# Fitting a minibinder to the helices of FliJ

A helical surface rich in alanine and glycine gives a binder few large side chains to grip. This site on the flagellar protein FliJ, from Pseudomonadota, mixes such small residues with larger hydrophobic ones and with charged neighbors. A partner has to cover the nonpolar surface while leaving polar groups either paired or in water.

Target sequence: MKAFRTLLKVAERDLETLRRALADQITKDANVVQRIHGHEQTVRNEQMLAQRDYESARAYGGYAVAAQAIRKALDAERVLINQEIDRLRTLIAEAHTEVRKFERLIELDEQRRKAAAEKRENDELDEMATLRAGRASLQR

Starting minibinder, 65 residues: GSVRLTPEQMREAKAFAGQESPRAARYFSRVPDNLTRSEFLDALERYFRRYENNPRALELFERAR

This is the structural model for those sequences.
Amino acid sequence: MKAFRTLLKVAERDLETLRRALADQITKDANVVQRIHGHEQTVRNEQMLAQRDYESARAYGGYAVAAQAIRKALDAERVLINQEIDRLRTLIAEAHTEVRKFERLIELDEQRRKAAAEKRENDELDEMATLRAGRASLQR
Amino acid sequence: GSVRLTPEQMREAKAFAGQESPRAARYFSRVPDNLTRSEFLDALERYFRRYENNPRALELFERAR
Repeated sequence: MKAFRTLLKVAERDLETLRRALADQITKDANVVQRIHGHEQTVRNEQMLAQRDYESARAYGGYAVAAQAIRKALDAERVLINQEIDRLRTLIAEAHTEVRKFERLIELDEQRRKAAAEKRENDELDEMATLRAGRASLQR
Repeated sequence: GSVRLTPEQMREAKAFAGQESPRAARYFSRVPDNLTRSEFLDALERYFRRYENNPRALELFERAR
């Protein structure tokens, strides 16, 4: 009885730990996405400048290599973050199933205890009615 | 911080950066395969600062860290 409630508390704590880890990864992904968006805007502006004159066009080649190398690194990081998000979602689903298991076991035990208590009460009421009937008989 | 890239991701990133020139290829061949994103960007920045001297390209590295 108390053992199932203790196991439930542990399972709930594990689930919450996983949910916090997932939230952290979602935040990391959002930060990288913001860096990618800012990066794209900067590169787009530089591309427009390169189209306007020869000097900018000559310098753009090295700029373009740097920009693409940086973007590849950001994209690679996102792949890893999203893989961790997927892993955590699987673990959370498993942890949630564990929580539901202990919740059900506690519920079933409570139902058994309630049924047993109702039976004892009914048995006591029947016994008292029998004793009253016998006592009234003797006093006649 | 930065997540450590896989060796496969690192080899791909190094190969791309090395396509810039034979000099870049030699430089990035010596970069380890076990870097975080930030550490790889530091290696890129050092390369471009030393060999390309392009101030606009150098500004990109600050935004990506």

All structures and outcomes here are computed predictions, and real binding may differ. Each step edits the incumbent, the best design so far, and is compared with it. Target residues are labeled as such, and all others belong to the binder.

## Step 1: T6F+E12Y

Loop residue T6 grazes target L80, and E12 in helix 1 just reaches target K72. With both made aromatic, the design ranks about level, and the incumbent stays. Neither ring finds a lasting contact. A13, F40 and A64 gain contacts while V3 and Q9 lose some, so the changes may cancel.

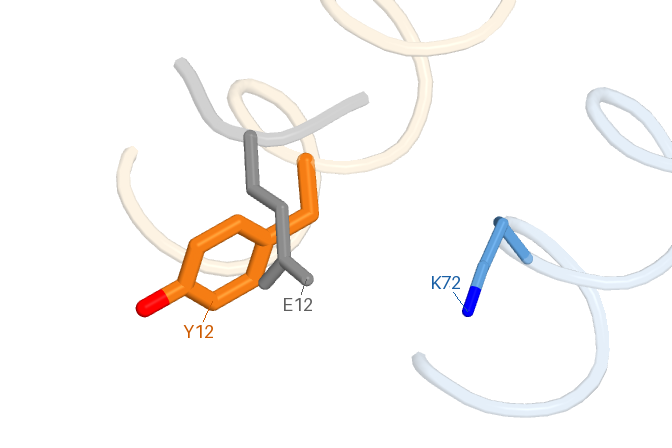
E12Y beside target K72, with the old side chain gray, the new one orange and the target blue. Here and below, any dashes link polar atoms that lie close in one sampled model; only those that persist from model to model count as bonds in the text.

## Step 2: N54S+R65M

N54, in the loop before helix 4, hydrogen-bonds to the backbone of target A59, while the terminal R65 brushes target R35. The variant ranks far lower and cannot be placed reliably on FliJ. Serine may be too short to keep asparagine's hydrogen bond, though either edit could be responsible.

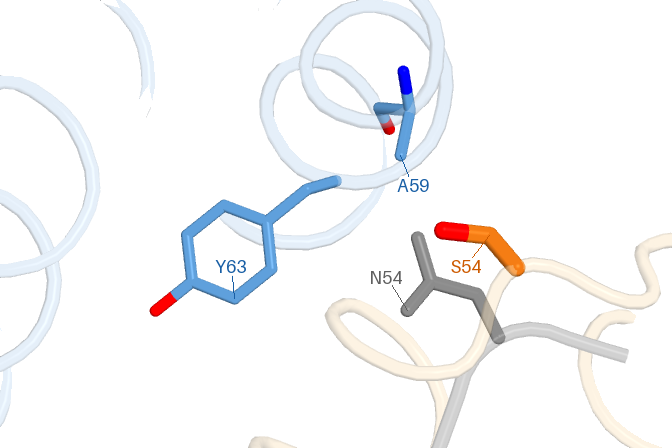
N54S overlaid on the incumbent's pose, near target A59 and Y63.

## Step 3: F61W

F61 in helix 4 rests against target A66 and I70. Tryptophan here is strongly disfavored by the calculation, which yields no dependable complex. The larger indole probably does not fit the space that holds a phenyl ring.

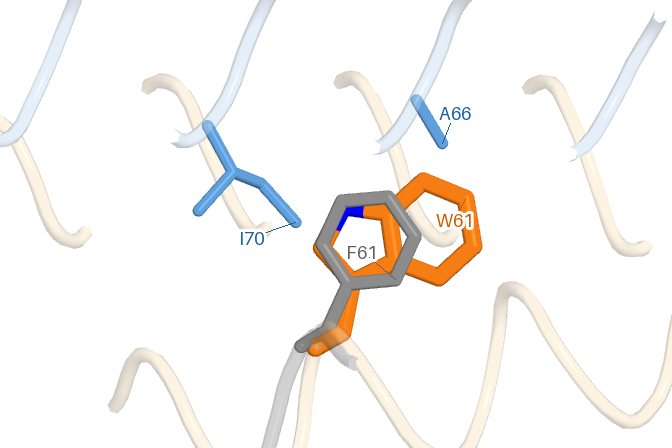
F61W with target A66 and I70.

## Step 4: E20W+F61L

E20 in helix 1 lies against target V65, and F61 covers target A66 and I70. The modelled interaction gets weaker. W20 spreads over target G61, G62 and V65, but L61 keeps only target I70, and A57 leaves target Y63. Leucine may underfill the phenylalanine's space, although its effect cannot be separated from that of E20W.

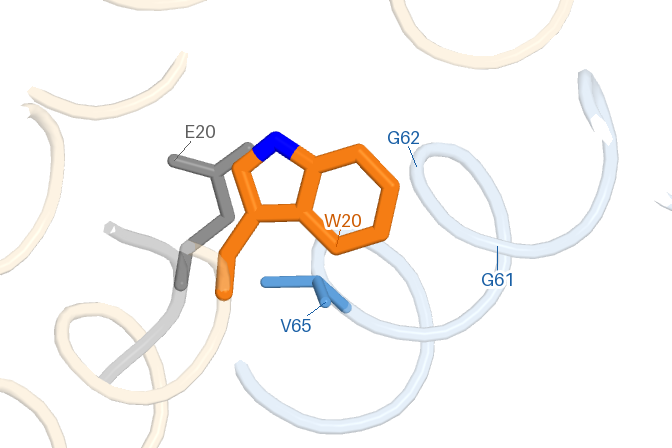
E20W with target G61, G62 and V65.

## Step 5: S38D

S38 in helix 3 has no consistent contact with the target. The aspartate variant outperforms the start in silico and becomes the incumbent.

D38 has no consistent contact either. Elsewhere, V3 gains a backbone hydrogen bond to target E77 and meets target I81, while T6 settles against target L80. Local contacts do not explain the gain, though longer-range attraction to target R35 is one possibility.

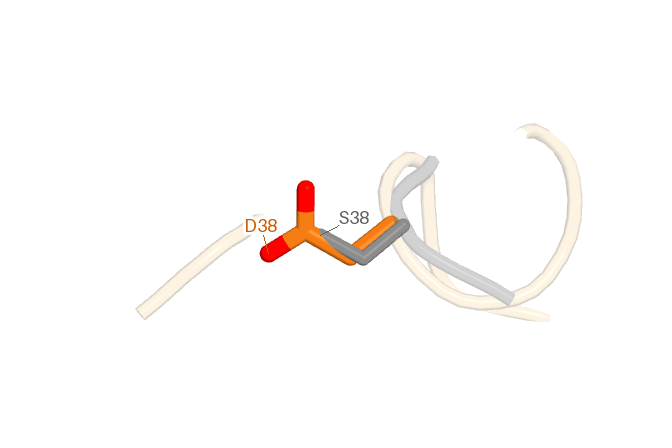
S38D, with no target residue close enough to draw.

## Step 6: L41Q+F48R

Both positions are in helix 3, where L41 touches target I70 and F48 touches target V65 and A66. The pair is far inferior by the score, and no binding arrangement emerges with confidence. An amide and a charged group would likely give up water on this nonpolar patch and receive little in return.

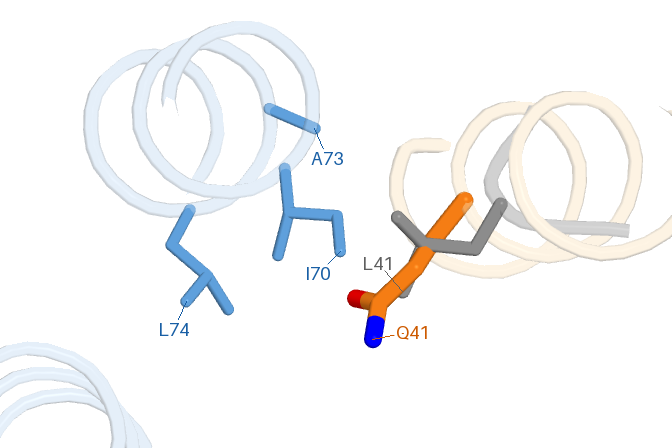
L41Q overlaid on the incumbent's pose, near target I70, A73 and L74.

## Step 7: F40Y+A57E

F40 in helix 3 skims target A73, and A57 in helix 4 sits against target Y63. This variant underperforms badly in silico, and its placement is uncertain. Both edits add bulk and polarity, and there may be no room for a hydroxyl or a carboxylate so close to the target helix.

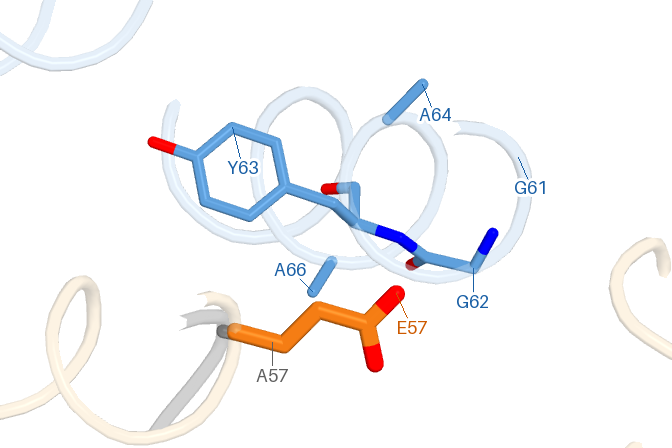
A57E overlaid on the incumbent's pose, near target G62, Y63 and A66.

## Step 8: Q9F+R56W

Q9 in helix 1 hydrogen-bonds to the backbone of target A76 and touches target L80. R56 in helix 4 forms a salt bridge with target E46 and leans on target Y63. The design ranks much lower, with no trustworthy docking geometry. Neither aromatic residue can reproduce the polar interaction it replaces, which may explain the loss.

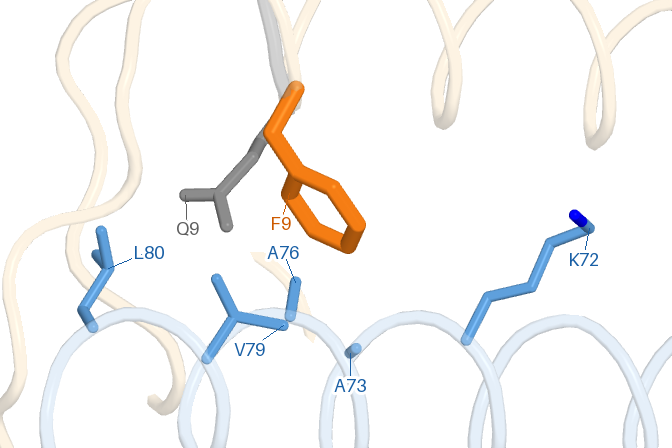
Q9F overlaid on the incumbent's pose, near target A76, V79 and L80.

## Step 9: F48Y

F48 lies over target V65 and A66. Adding a hydroxyl leaves the ranking essentially unchanged, so the edit is not kept. Y48 stays on target A66 and hydrogen-bonds to the backbone of target G62 and A66, while N54 regains its bond to target A59. The new bonds may only repay the cost of taking the hydroxyl out of water.

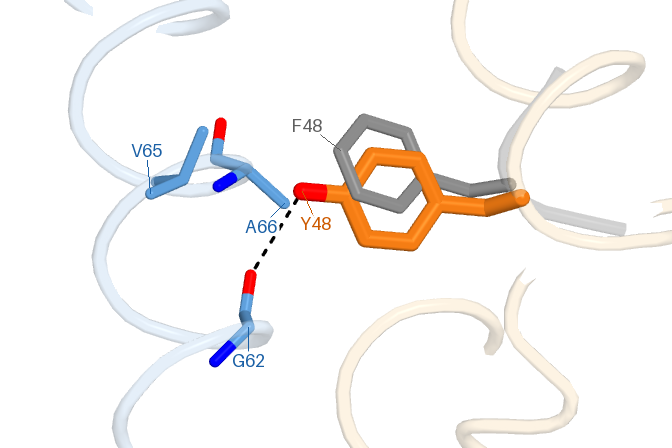
F48Y with target G62, V65 and A66.

## Step 10: F61W

Tryptophan again replaces the phenylalanine on target A66 and I70, now in a binder carrying D38. The calculation strongly disfavors it and finds no reliable placement. The same result in two backgrounds supports a size limit at position 61.

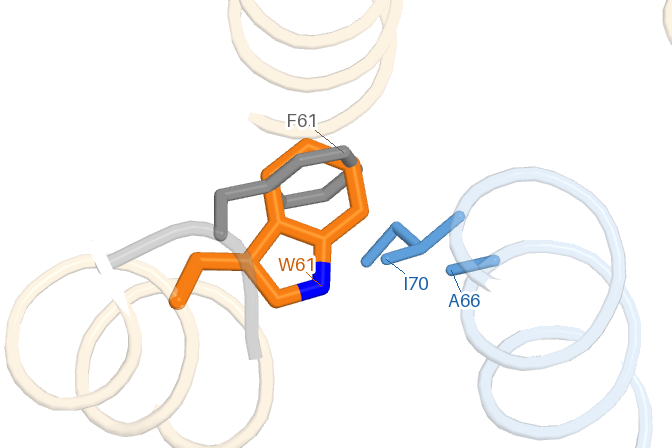
F61W overlaid on the incumbent's pose, near target A66 and I70.

## Step 11: Q9M

Q9 contacts target A76 and L80, with a hydrogen bond to the former's backbone. Methionine is about equal by the score and is not carried forward. M9 gives up the bond but touches target A76, V79 and L80, suggesting that a flexible nonpolar chain can compensate through packing.

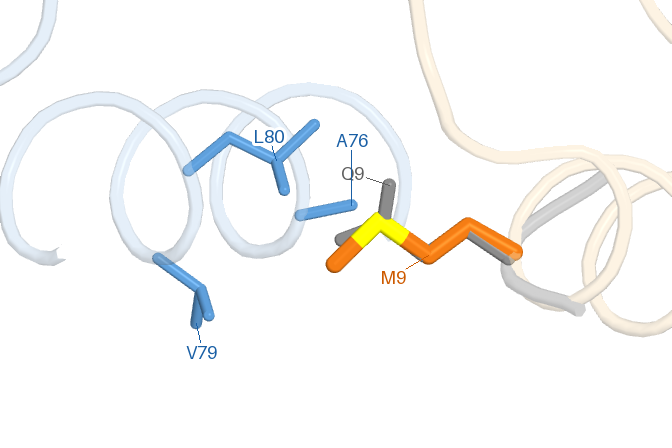
Q9M with target A76, V79 and L80.

## Step 12: F16L+R37V

F16 in helix 1 covers target Q68, A69 and K72. R37 in helix 3 runs along target A73 and L74 and forms a salt bridge with target E77, but also lies near the positive target R35. The modelled interaction gets stronger, and both edits enter the incumbent.

L16 retains target A69 and K72, and V37 touches target A73 and E77. D38 now forms a salt bridge with target R35, and L5 and E12 add contacts as V3 and T6 lose some. Removing the arginine plausibly relieves repulsion and frees target R35 to pair with D38, although neither edit is tested alone.

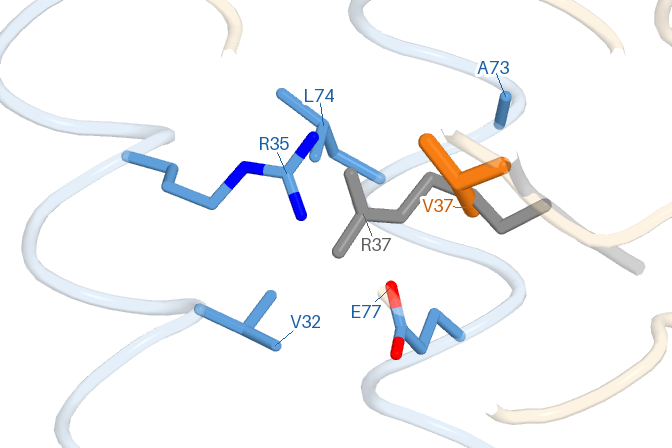
R37V with target V32, R35, A73, L74 and E77.

## Step 13: F48R+A64L

F48 now rests on target G62 and A66. A64 in helix 4 touches target I70, and its backbone hydrogen-bonds to target R35. The variant ranks far lower, leaving the complex poorly defined. As in step 6, arginine may be costly to bury, and leucine could also crowd the alanine's space.

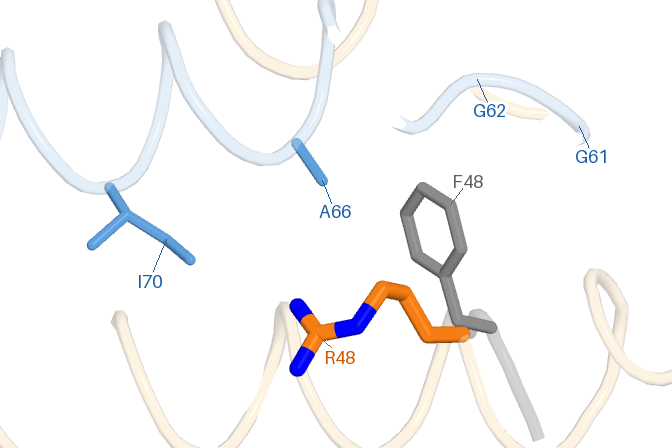
F48R overlaid on the incumbent's pose, near target G62, A66 and I70.

## Step 14: L16D+A57S

L16 contacts target A69 and K72, while A57 only brushes target Y63. The result is much inferior by the score. The binder shifts: D16 meets target K2 and A3 and hydrogen-bonds to target T6, S57 grazes target R112, and L5 loses its contacts. Making these nonpolar positions polar probably destabilizes the original arrangement.

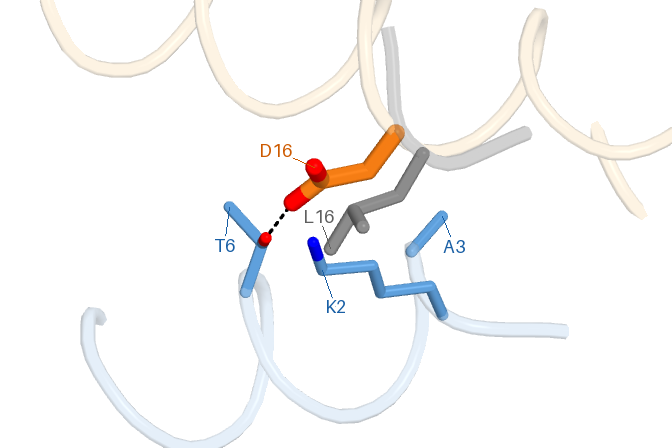
L16D near target K2, A3 and T6, with the incumbent overlaid on the variant's pose.

## Step 15: S2Y+F48Y

S2, in the N-terminal loop, lightly touches target K28 and E77, and F48 sits on target G62 and A66. The double tyrosine variant is favored by the calculation and becomes the incumbent.

Y2 lies across target K28, N31 and V32, hydrogen-bonding to target N31 and, through its backbone, to target E77. Y48 keeps the ring's contacts and bonds to the backbone of target G62, while N54 bonds to target A59. Since F48Y alone is neutral in step 9, Y2 is the likelier source of the gain, though the background differs.

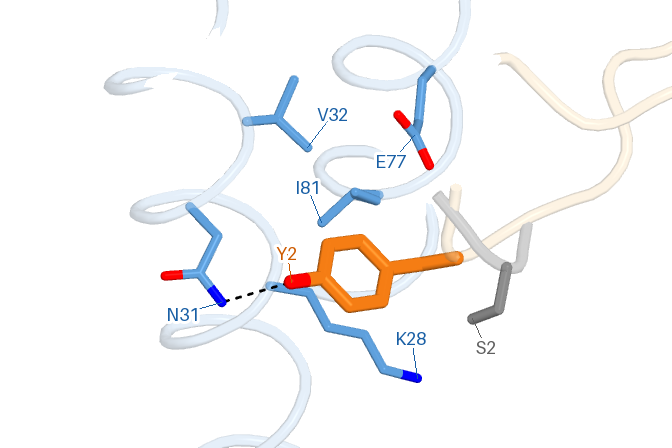
S2Y with target K28, N31, V32, E77 and I81.

## Step 16: F61Y

This edit adds a hydroxyl to the ring that contacts target A66 and I70. The modelled interaction gets far weaker. The binder adopts a different pose, with Y61 touching target A59 and hydrogen-bonding to its backbone. Unlike position 48, the original site of F61 seems to offer a hydroxyl neither room nor a partner.

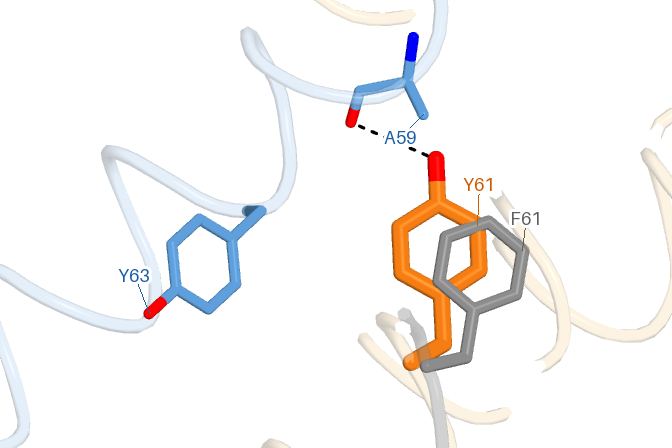
F61Y near target A59 and Y63, with the incumbent overlaid on the variant's pose.

## Step 17: D38I+L41V

In helix 3, D38 pairs with target R35 and L41 meets target I70. The variant underperforms in silico. I38 hardly reaches target R35, V41 still touches target I70, and Y2 loses its hold on target K28 and N31. The missing salt bridge is a plausible cause, but the shorter valine may also loosen the fit.

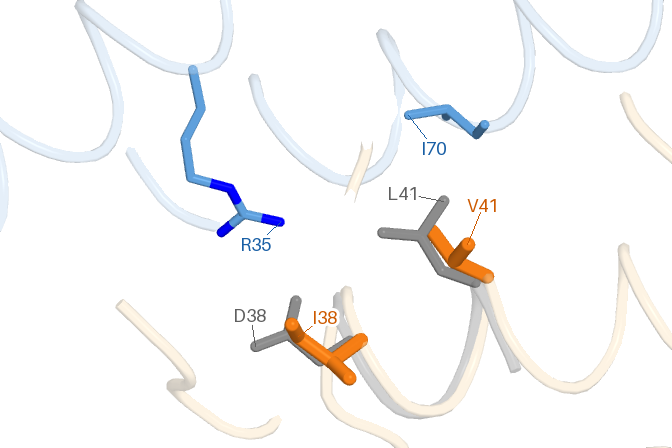
L41V and D38I with target R35 and I70.

## Step 18: R56M+A57R

R56 pairs with target E46 and lies along target Y63, which A57 just reaches. This design ranks far below the incumbent. The binder is displaced, with M56 at target R112 and R57 touching target M1 and forming a salt bridge with target D109. Y2 loses contacts as well. An arginine moved one place along a helix points in another direction, so it probably cannot serve the same partner.

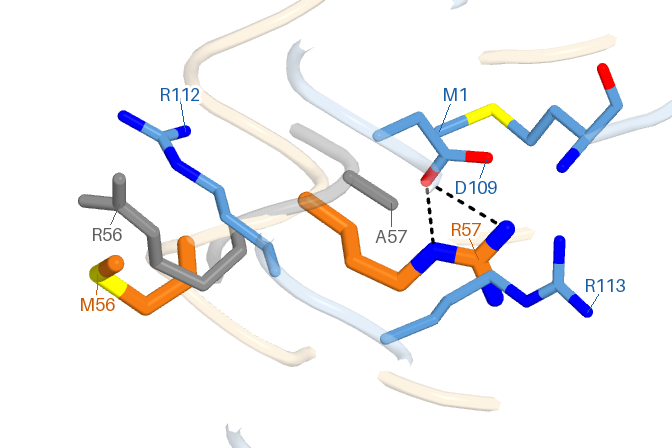
R56M and A57R near target M1, D109 and R112, with the incumbent overlaid on the variant's pose.

## Step 19: G1S+N54S

The terminal G1 makes glancing contact with target R35 and E77, and N54 hydrogen-bonds to the backbone of target A59. The pair is heavily disfavored by the calculation. S1 only grazes target R35, S54 lacks the hydrogen bond, and Y2 loses target N31 and V32. N54S also appears in step 2, which casts suspicion on it, but replacing the flexible glycine could disturb neighboring Y2.

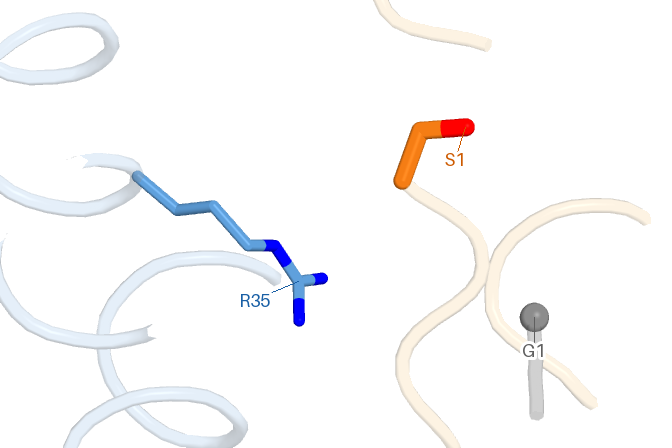
G1S near target R35, with the incumbent overlaid on the variant's pose.

## S2Y+F16L+R37V+S38D+F48Y

The best design overall is the incumbent from step 15, which also carries the edits of steps 5 and 12. It ranks far higher than the start, and its interface is predicted with confidence.

Final sequence: GYVRLTPEQMREAKALAGQESPRAARYFSRVPDNLTVDEFLDALERYYRRYENNPRALELFERAR

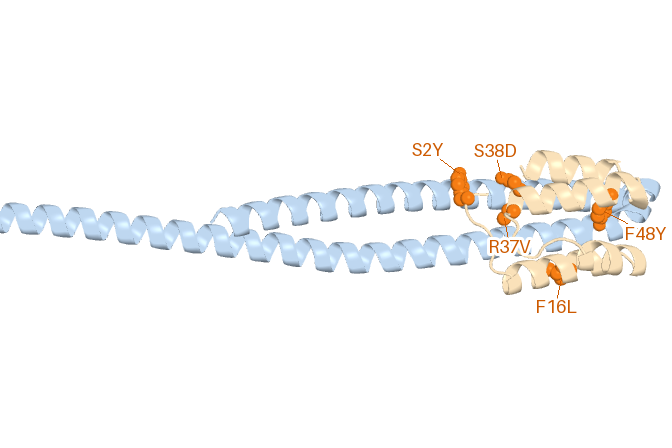
The final complex, with the target pale blue, the binder pale orange and side chains that differ from the start as orange spheres.

## What FliJ wants from a binder

The predictions favor a closely fitted nonpolar center, with F40, L41, L44, L60 and F61 covering the stretch around target A66, A69, I70 and A73. The evidence is clearest at position 61, where phenylalanine ranks far above tryptophan or tyrosine. Position 48 accepts phenylalanine or tyrosine, and position 9 accepts glutamine or methionine.

Around that center, the favored design pairs D38 with target R35, R56 with target E46, and N54 with the backbone of target A59. It also has compact hydrophobic residues at positions 16 and 37, and a tyrosine at position 2 reaching target N31. Most of these preferences come from paired edits and are less certain.

With the same caution, the predictions argue against charge at positions 16 and 48, larger or polar replacements for A57, and serine at position 54. They give no general reward for extra aromatic bulk, which seems to help only where there is room and a suitable surface to meet.